The target is a bacterial antibiotic biosynthesis monooxygenase.

Target sequence: MVTIGMNYHVLEGKEDAFEGACKKVLEVMGGADGHDDSQIFRRIDGGEGAQYLIVSRWNDEGAFDEFVASDTFRKVTNWGSENILAGRPQHTTYHTQ

Starting antibody Fv (heavy chain HC and light chain LC, each numbered sequentially): VH: QVQLVESGGGLVKPGGSLRLSCAASGFTLSNSWTSWVRQAPGKGLEWVGRIVIVPSSYTTDYAAPVKGRFTFSRDDSKNTLYLQMSSLKTEDTALYYCTTEEIQSFDFGPPEEYWGQGTLVTVSS VL: DIQMTQSPSSLSASVGDRVTITCRASQSIDDDLNWYQQKPGKAPKFLIYAASNLAGGVPSRFRGSGSGTDFTLTISSLQPEDFATYYCQQYDDAPWTFGQGTKVEIK

Every structure and binding effect described here is a computed prediction rather than a measurement.

## Mutant 1

The swaps are HC F106→I + LC Y49→Q + LC D92→Y. HC F106 nestles among target M6, M29, S56, F64 and F73, its backbone hydrogen-bonding to Y8. LC Y49 contacts target N78, G80 and E82, and LC D92 forms a salt bridge with target K75. Is this mutant going to bind worse than the starting design?

Prediction: Yes, far worse. No reliable complex emerges. Losing two aromatic rings and a charge pair is a plausible cause, though the blame cannot be divided. The starting design remains the incumbent, the best so far.

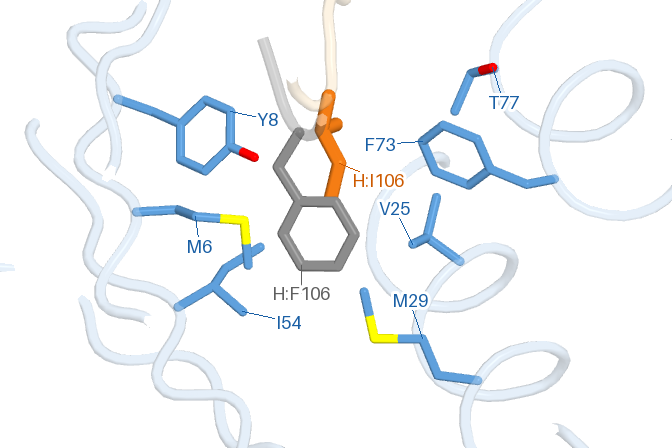
HC F106→I near target M6, Y8, M29 and F73, with the old side chain gray, the new one orange and target residues blue. Only one of the repeated predictions is pictured each time, with dashes for its possible hydrogen bonds; only those that persist from model to model count as bonds in the text.

## Mutant 2

HC V52→D replaces a CDR-H2 valine resting against target A69. Is this mutant a weaker or stronger partner for the target?

Prediction: Weaker, it appears, and its placement is uncertain. A carboxylate probably pays to shed water beside an alanine that offers nothing in return.

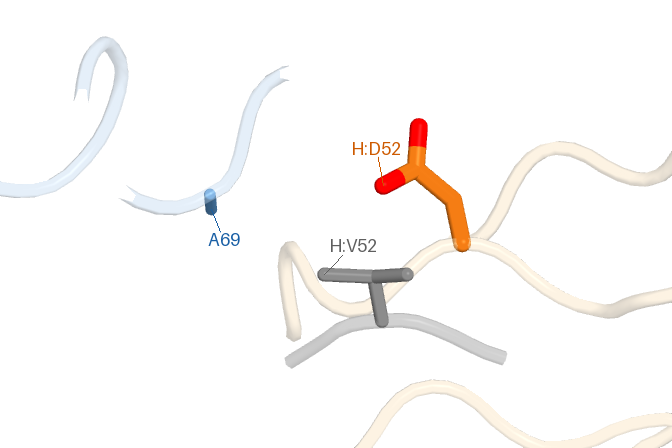
HC V52→D beside target A69.

## Mutant 3

HC G109→T adds a side chain in CDR-H3, where glycine only grazes target S81. Does it reduce affinity?

Prediction: No, affinity seems steady. The threonine finds no lasting contact. Elsewhere, HC F108 reaches target F18 and the LC trades contacts around target N78 to S81, without evident benefit. The incumbent stays.

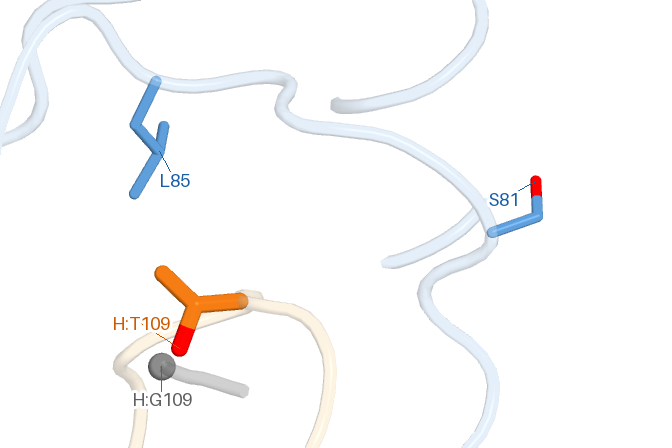
HC G109→T with target S81 and L85.

## Mutant 4

HC S57→K changes a CDR-H2 serine with no stable target contact. Is this mutant going to bind worse?

Prediction: No, about equally. The lysine forms a salt bridge with target E66, while HC F106 gains packing, HC F108 changes partners and HC P55 leaves target D65. These shifts may cancel, or water may weaken the new charge pair. The swap is not kept.

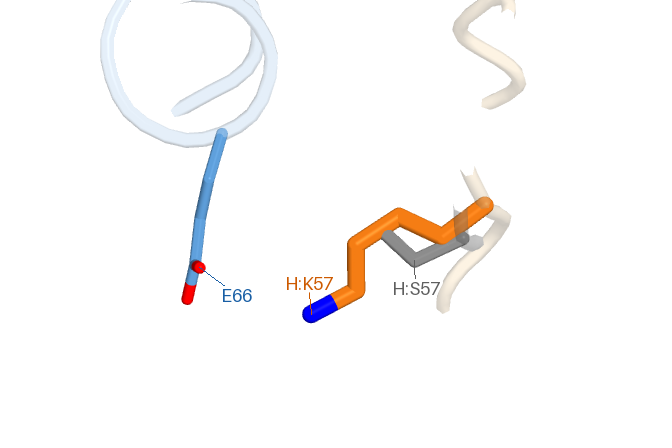
HC S57→K and target E66, with the old binder overlaid on the new pose.

## Mutant 5

In HC V52→I + HC Q104→G + LC W96→S, the valine lies against target A69, the glutamine brushes target V68 and F73, and the tryptophan skims target D71 and R74. Is the mutant a weaker or stronger partner?

Prediction: Much weaker, it appears, with no dependable binding geometry. Such light contacts hardly explain this. Perhaps glycine loosens CDR-H3, or removing tryptophan undermines the junction between the antibody chains.

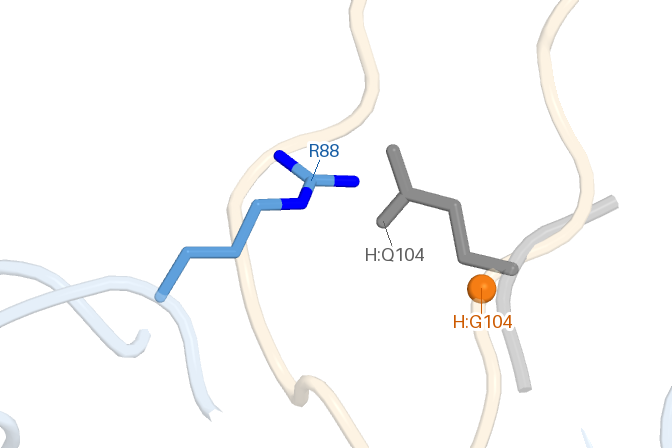
HC Q104→G with target R88.

## Mutant 6

The swaps are HC R50→G + HC S105→I + LC Y49→I + LC Y91→F. HC R50 pairs with target D71, and HC S105 touches target F64. LC Y49 spans target N78, G80 and E82, while LC Y91 hydrogen-bonds to target N78. Do these swaps reduce affinity?

Prediction: Yes, affinity seems to fall sharply, and the model cannot settle on a complex. A salt bridge and two hydrogen-bonding hydroxyls are removed together, which may be too much to absorb.

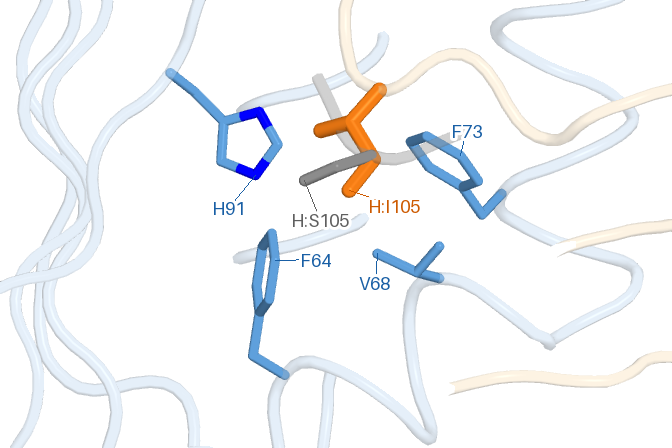
HC S105→I near target F64, V68, F73 and H91.

## Mutant 7

HC Q104→R puts a positive charge in CDR-H3, where glutamine makes only glancing contact with target V68 and F73. Is this mutant going to bind worse?

Prediction: No, better, and it becomes the incumbent. The arginine hydrogen-bonds to target N78, and HC F108 gains packing against target I54. These gains apparently outweigh any repulsion from target R74, now close to the new charge.

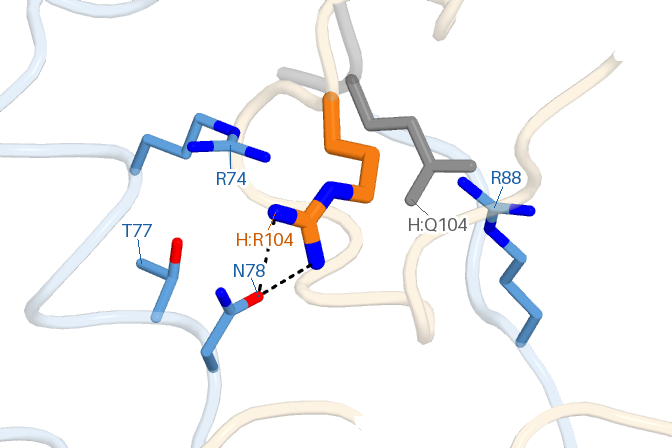
HC Q104→R among target R74, T77, N78 and R88.

## Mutant 8

Consider HC V54→I + HC F106→L + HC G109→S. The valine now only brushes target D65 and A69, and the glycine grazes target S81. The phenylalanine contacts target M29, I54, S56, F64 and F73, with its backbone bonded to Y8. Is the mutant a weaker or stronger partner?

Prediction: Stronger, it appears, and all three swaps carry forward. HC I54 packs against target D65 and E66, and HC S109 hydrogen-bonds to target R88. HC L106 retains target M29, F64, F73 and the Y8 bond, suggesting that this hydrophobic pocket needs no aromatic ring. No single swap can claim the gain.

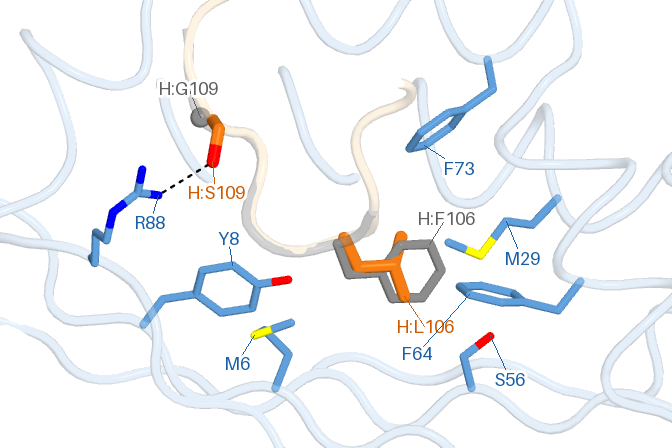
HC F106→L + HC G109→S with target Y8, M29, F64, F73 and R88.

## Mutant 9

LC A55→I enlarges a CDR-L2 residue that makes no lasting target contact. Does it reduce affinity?

Prediction: No, affinity seems steady. Isoleucine does not engage the target either, so the extra bulk presumably has nothing to offer. The incumbent is unchanged.

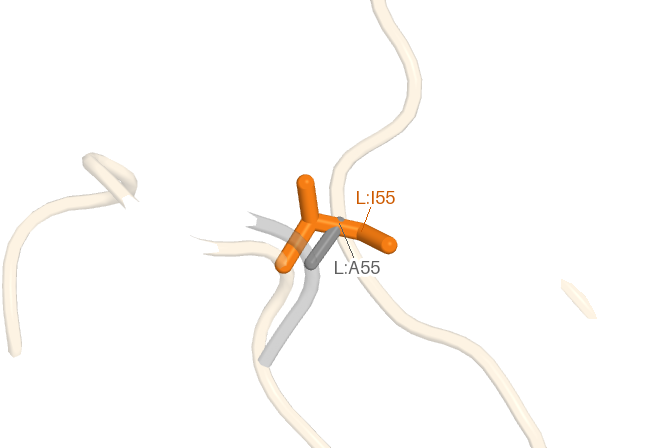
LC A55→I, with no target residue close enough to draw.

## Mutant 10

The swaps are HC S109→G + LC L54→P + LC Y91→F. The serine hydrogen-bonds to target R88, the leucine skims target E82, and the tyrosine lies against target K75 while bonding to N78. Is this mutant going to bind worse?

Prediction: No, about equally. Both hydrogen bonds vanish, but LC F91 still rests on target K75, LC P54 still skims target E82, and LC W96 shifts from target R74 to D71. Neither bond looks essential. The incumbent keeps its place.

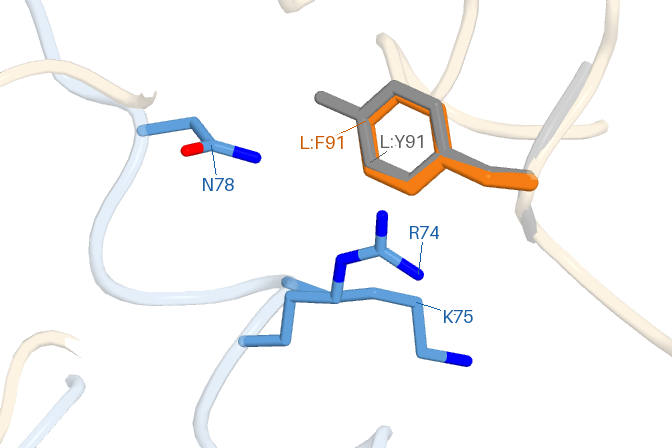
LC Y91→F beside target R74, K75 and N78.

## Mutant 11

HC S30→T adds a methyl group to a CDR-H1 residue with no stable hold on the target. Is the mutant a weaker or stronger partner?

Prediction: Apparently neither. Threonine also stays clear of the target, as might be expected of so small a change outside the interface. The incumbent stands.

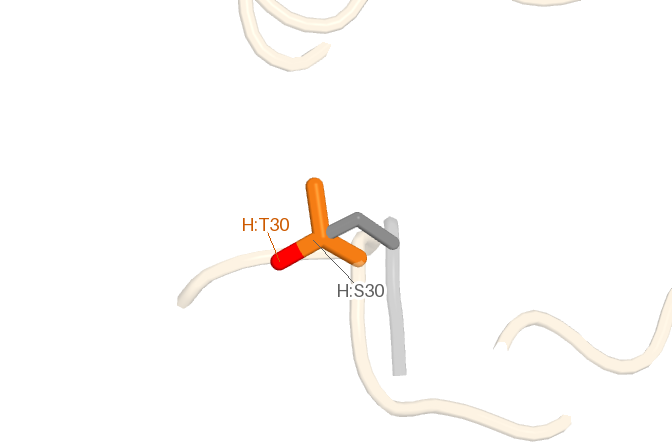
HC S30→T, with no target residue within drawing range.

## Mutant 12

In HC R50→G + HC V52→S + LC Y49→N, the arginine pairs with target D71 and the valine lightly touches target A69. The tyrosine covers target N78 and G80 and hydrogen-bonds to E82. Do these swaps reduce affinity?

Prediction: Yes, affinity seems to drop steeply, leaving no trustworthy pose. As in mutant 6, HC R50 and LC Y49 go together, and the smaller replacements probably cannot reach their partners.

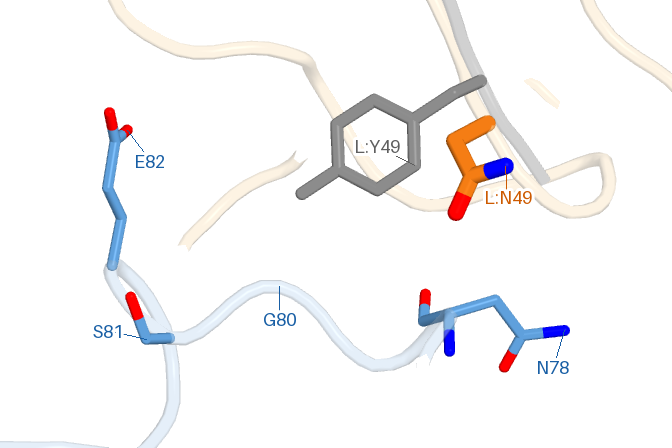
LC Y49→N near target N78, G80, S81 and E82.

## Mutant 13

The swaps are HC W33→V + HC F108→Q + HC S109→Y + LC D32→E. HC W33 covers target A69, S70, D71 and R74. HC F108 sits among target Y8, V25, F73, T77 and W79, its backbone bonded to S81. HC S109 bonds to target R88, and LC D32 touches target K75. Is this mutant going to bind worse?

Prediction: Yes, far worse, with no convincing complex. Removing two well-packed aromatics, one for a polar amide, is a likely cause, although no swap is tested alone.

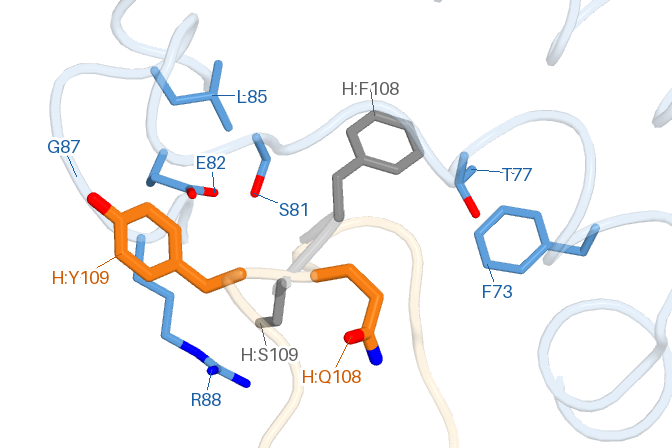
HC F108→Q + HC S109→Y with target F73, T77, S81 and R88.

## Mutant 14

HC R104→I + HC S109→Y + LC D32→G replaces the arginine bonded to target N78, the serine bonded to target R88 and the aspartate lying against target K75. Is the mutant a weaker or stronger partner?

Prediction: Much weaker, it appears. HC Y109 packs against target S81, G87 and R88 and bonds to the R88 backbone. However, HC I104 loses the target N78 bond, and LC G32 scarcely reaches target K75. Those losses may outweigh the new contacts, or the tyrosine may itself strain the loop.

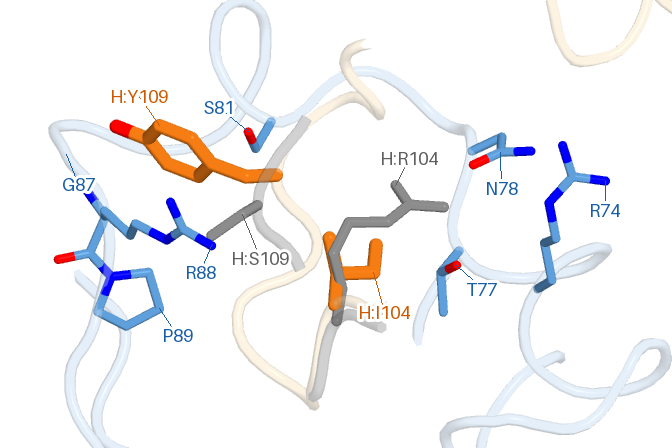
HC S109→Y + HC R104→I with target R74, N78, S81, G87 and R88.

## Mutant 15

The swaps are HC R50→A + HC D107→E + HC F108→L + LC L54→M. HC R50 pairs with target D71, and HC D107 pairs with target R88 while touching P89. HC F108 fills the pocket around target Y8, V25, F73, T77 and W79, and LC L54 brushes target E82. Do they reduce affinity?

Prediction: Yes, affinity seems to decrease greatly. HC E107 and LC M54 preserve the old contacts, but HC A50 makes none. HC L108 loses target V25, F73 and the backbone bond to S81, and HC R104 lets go of target N78. The broken salt bridge and underfilled pocket are the likeliest culprits.

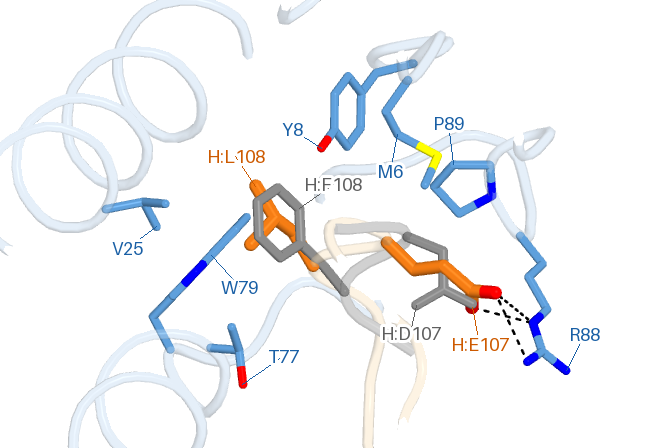
HC F108→L + HC D107→E with target Y8, V25, W79, R88 and P89.

## Mutant 16

In HC S30→T + HC V52→I + HC E102→K + LC P95→I, only the valine touches the target, lightly, at A69. Is this mutant going to bind worse?

Prediction: No, better, and all four swaps join the incumbent. The contacts do not explain why: none is gained, and HC F108 loses target F73. HC S30→T alone appears neutral in mutant 11, so the others may matter more, perhaps through loop shape or charge.

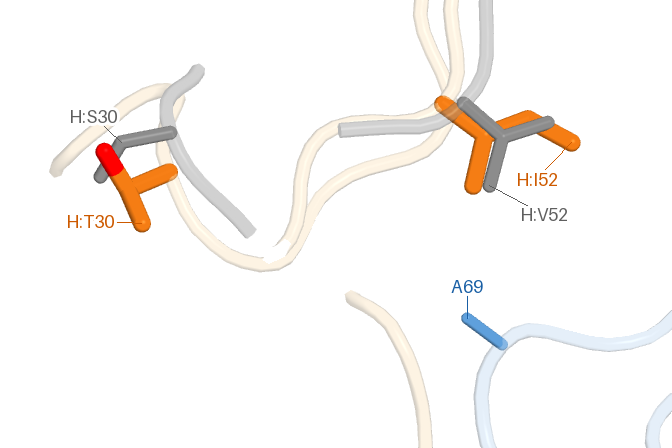
HC V52→I + HC S30→T with target A69.

## Mutant 17

LC Y49→K replaces the framework tyrosine that lies across target N78 and G80 and hydrogen-bonds to E82. Is the mutant a weaker or stronger partner?

Prediction: Weaker, it appears. The lysine keeps only target N78 and forms no salt bridge with E82. New contacts from HC R104 to target T77 and HC P110 to target E82 do not compensate. The flat ring and its hydroxyl probably suit this loop better than a flexible chain, so tyrosine stays.

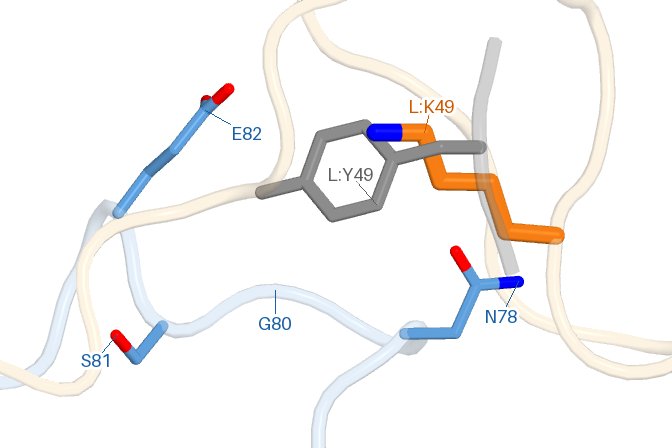
LC Y49→K beside target N78, G80, S81 and E82.

## Mutant 18

HC R104→Q restores glutamine in place of the arginine that bonds to target N78 and sits near the like-charged R74. Does it reduce affinity?

Prediction: Yes, affinity seems to decrease. Glutamine bonds to target T77 instead, while HC F108 loses target I54 and LC Y91 loses target K75. This mirrors mutant 7 and suggests that arginine's reach helps seat neighboring residues. Arginine stays.

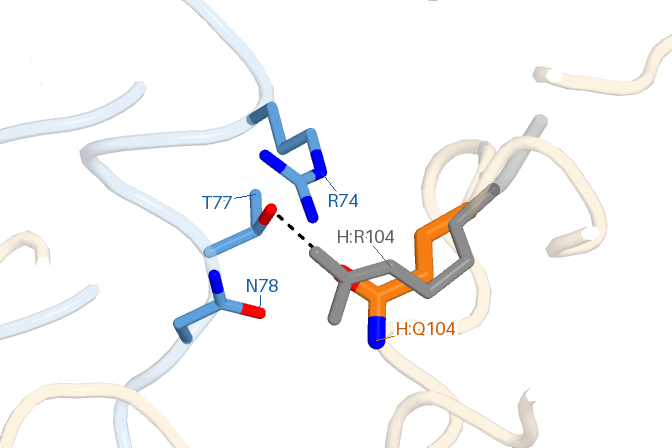
HC R104→Q with target R74, T77 and N78.

## What the target wants

The best design is mutant 16, predicted to bind far better than the start, with a confidently modelled interface. It carries HC S30→T + HC V52→I + HC V54→I + HC E102→K + HC Q104→R + HC F106→L + HC G109→S + LC P95→I.

Final sequence: VH: QVQLVESGGGLVKPGGSLRLSCAASGFTLTNSWTSWVRQAPGKGLEWVGRIIIIPSSYTTDYAAPVKGRFTFSRDDSKNTLYLQMSSLKTEDTALYYCTTEKIRSLDFSPPEEYWGQGTLVTVSS VL: DIQMTQSPSSLSASVGDRVTITCRASQSIDDDLNWYQQKPGKAPKFLIYAASNLAGGVPSRFRGSGSGTDFTLTISSLQPEDFATYYCQQYDDAIWTFGQGTKVEIK

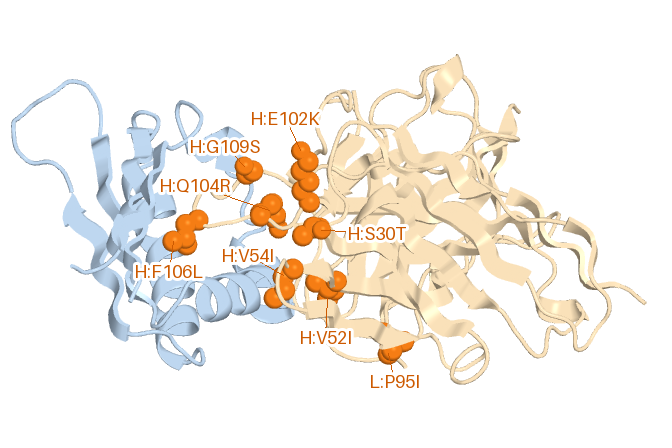
The whole final complex, with the target pale blue, the binder pale orange and side chains that differ from the start as orange spheres.

The predictions favor two hydrophobic anchors in CDR-H3: leucine or phenylalanine at HC 106, against target M29, F64 and F73, and phenylalanine at HC 108, among target Y8, V25, T77 and W79. Their backbones hydrogen-bond to target Y8 and S81, respectively. Around target N78, single swaps support arginine at HC 104 and tyrosine at LC 49.

The favored designs also keep HC W33 against target S70, D71 and R74, and three salt bridges: HC R50 to target D71, HC E101 to target R74 and LC D92 to target K75. None of these is tested alone. Beside target A69, HC 52 appears to suit valine or isoleucine.

The predictions argue against aspartate at HC 52, lysine at LC 49, and combinations that strip out HC R50 or shrink the aromatics at HC 33 and HC 108. An extra contact at HC 57 or extra bulk at LC 55 brings no predicted gain by itself.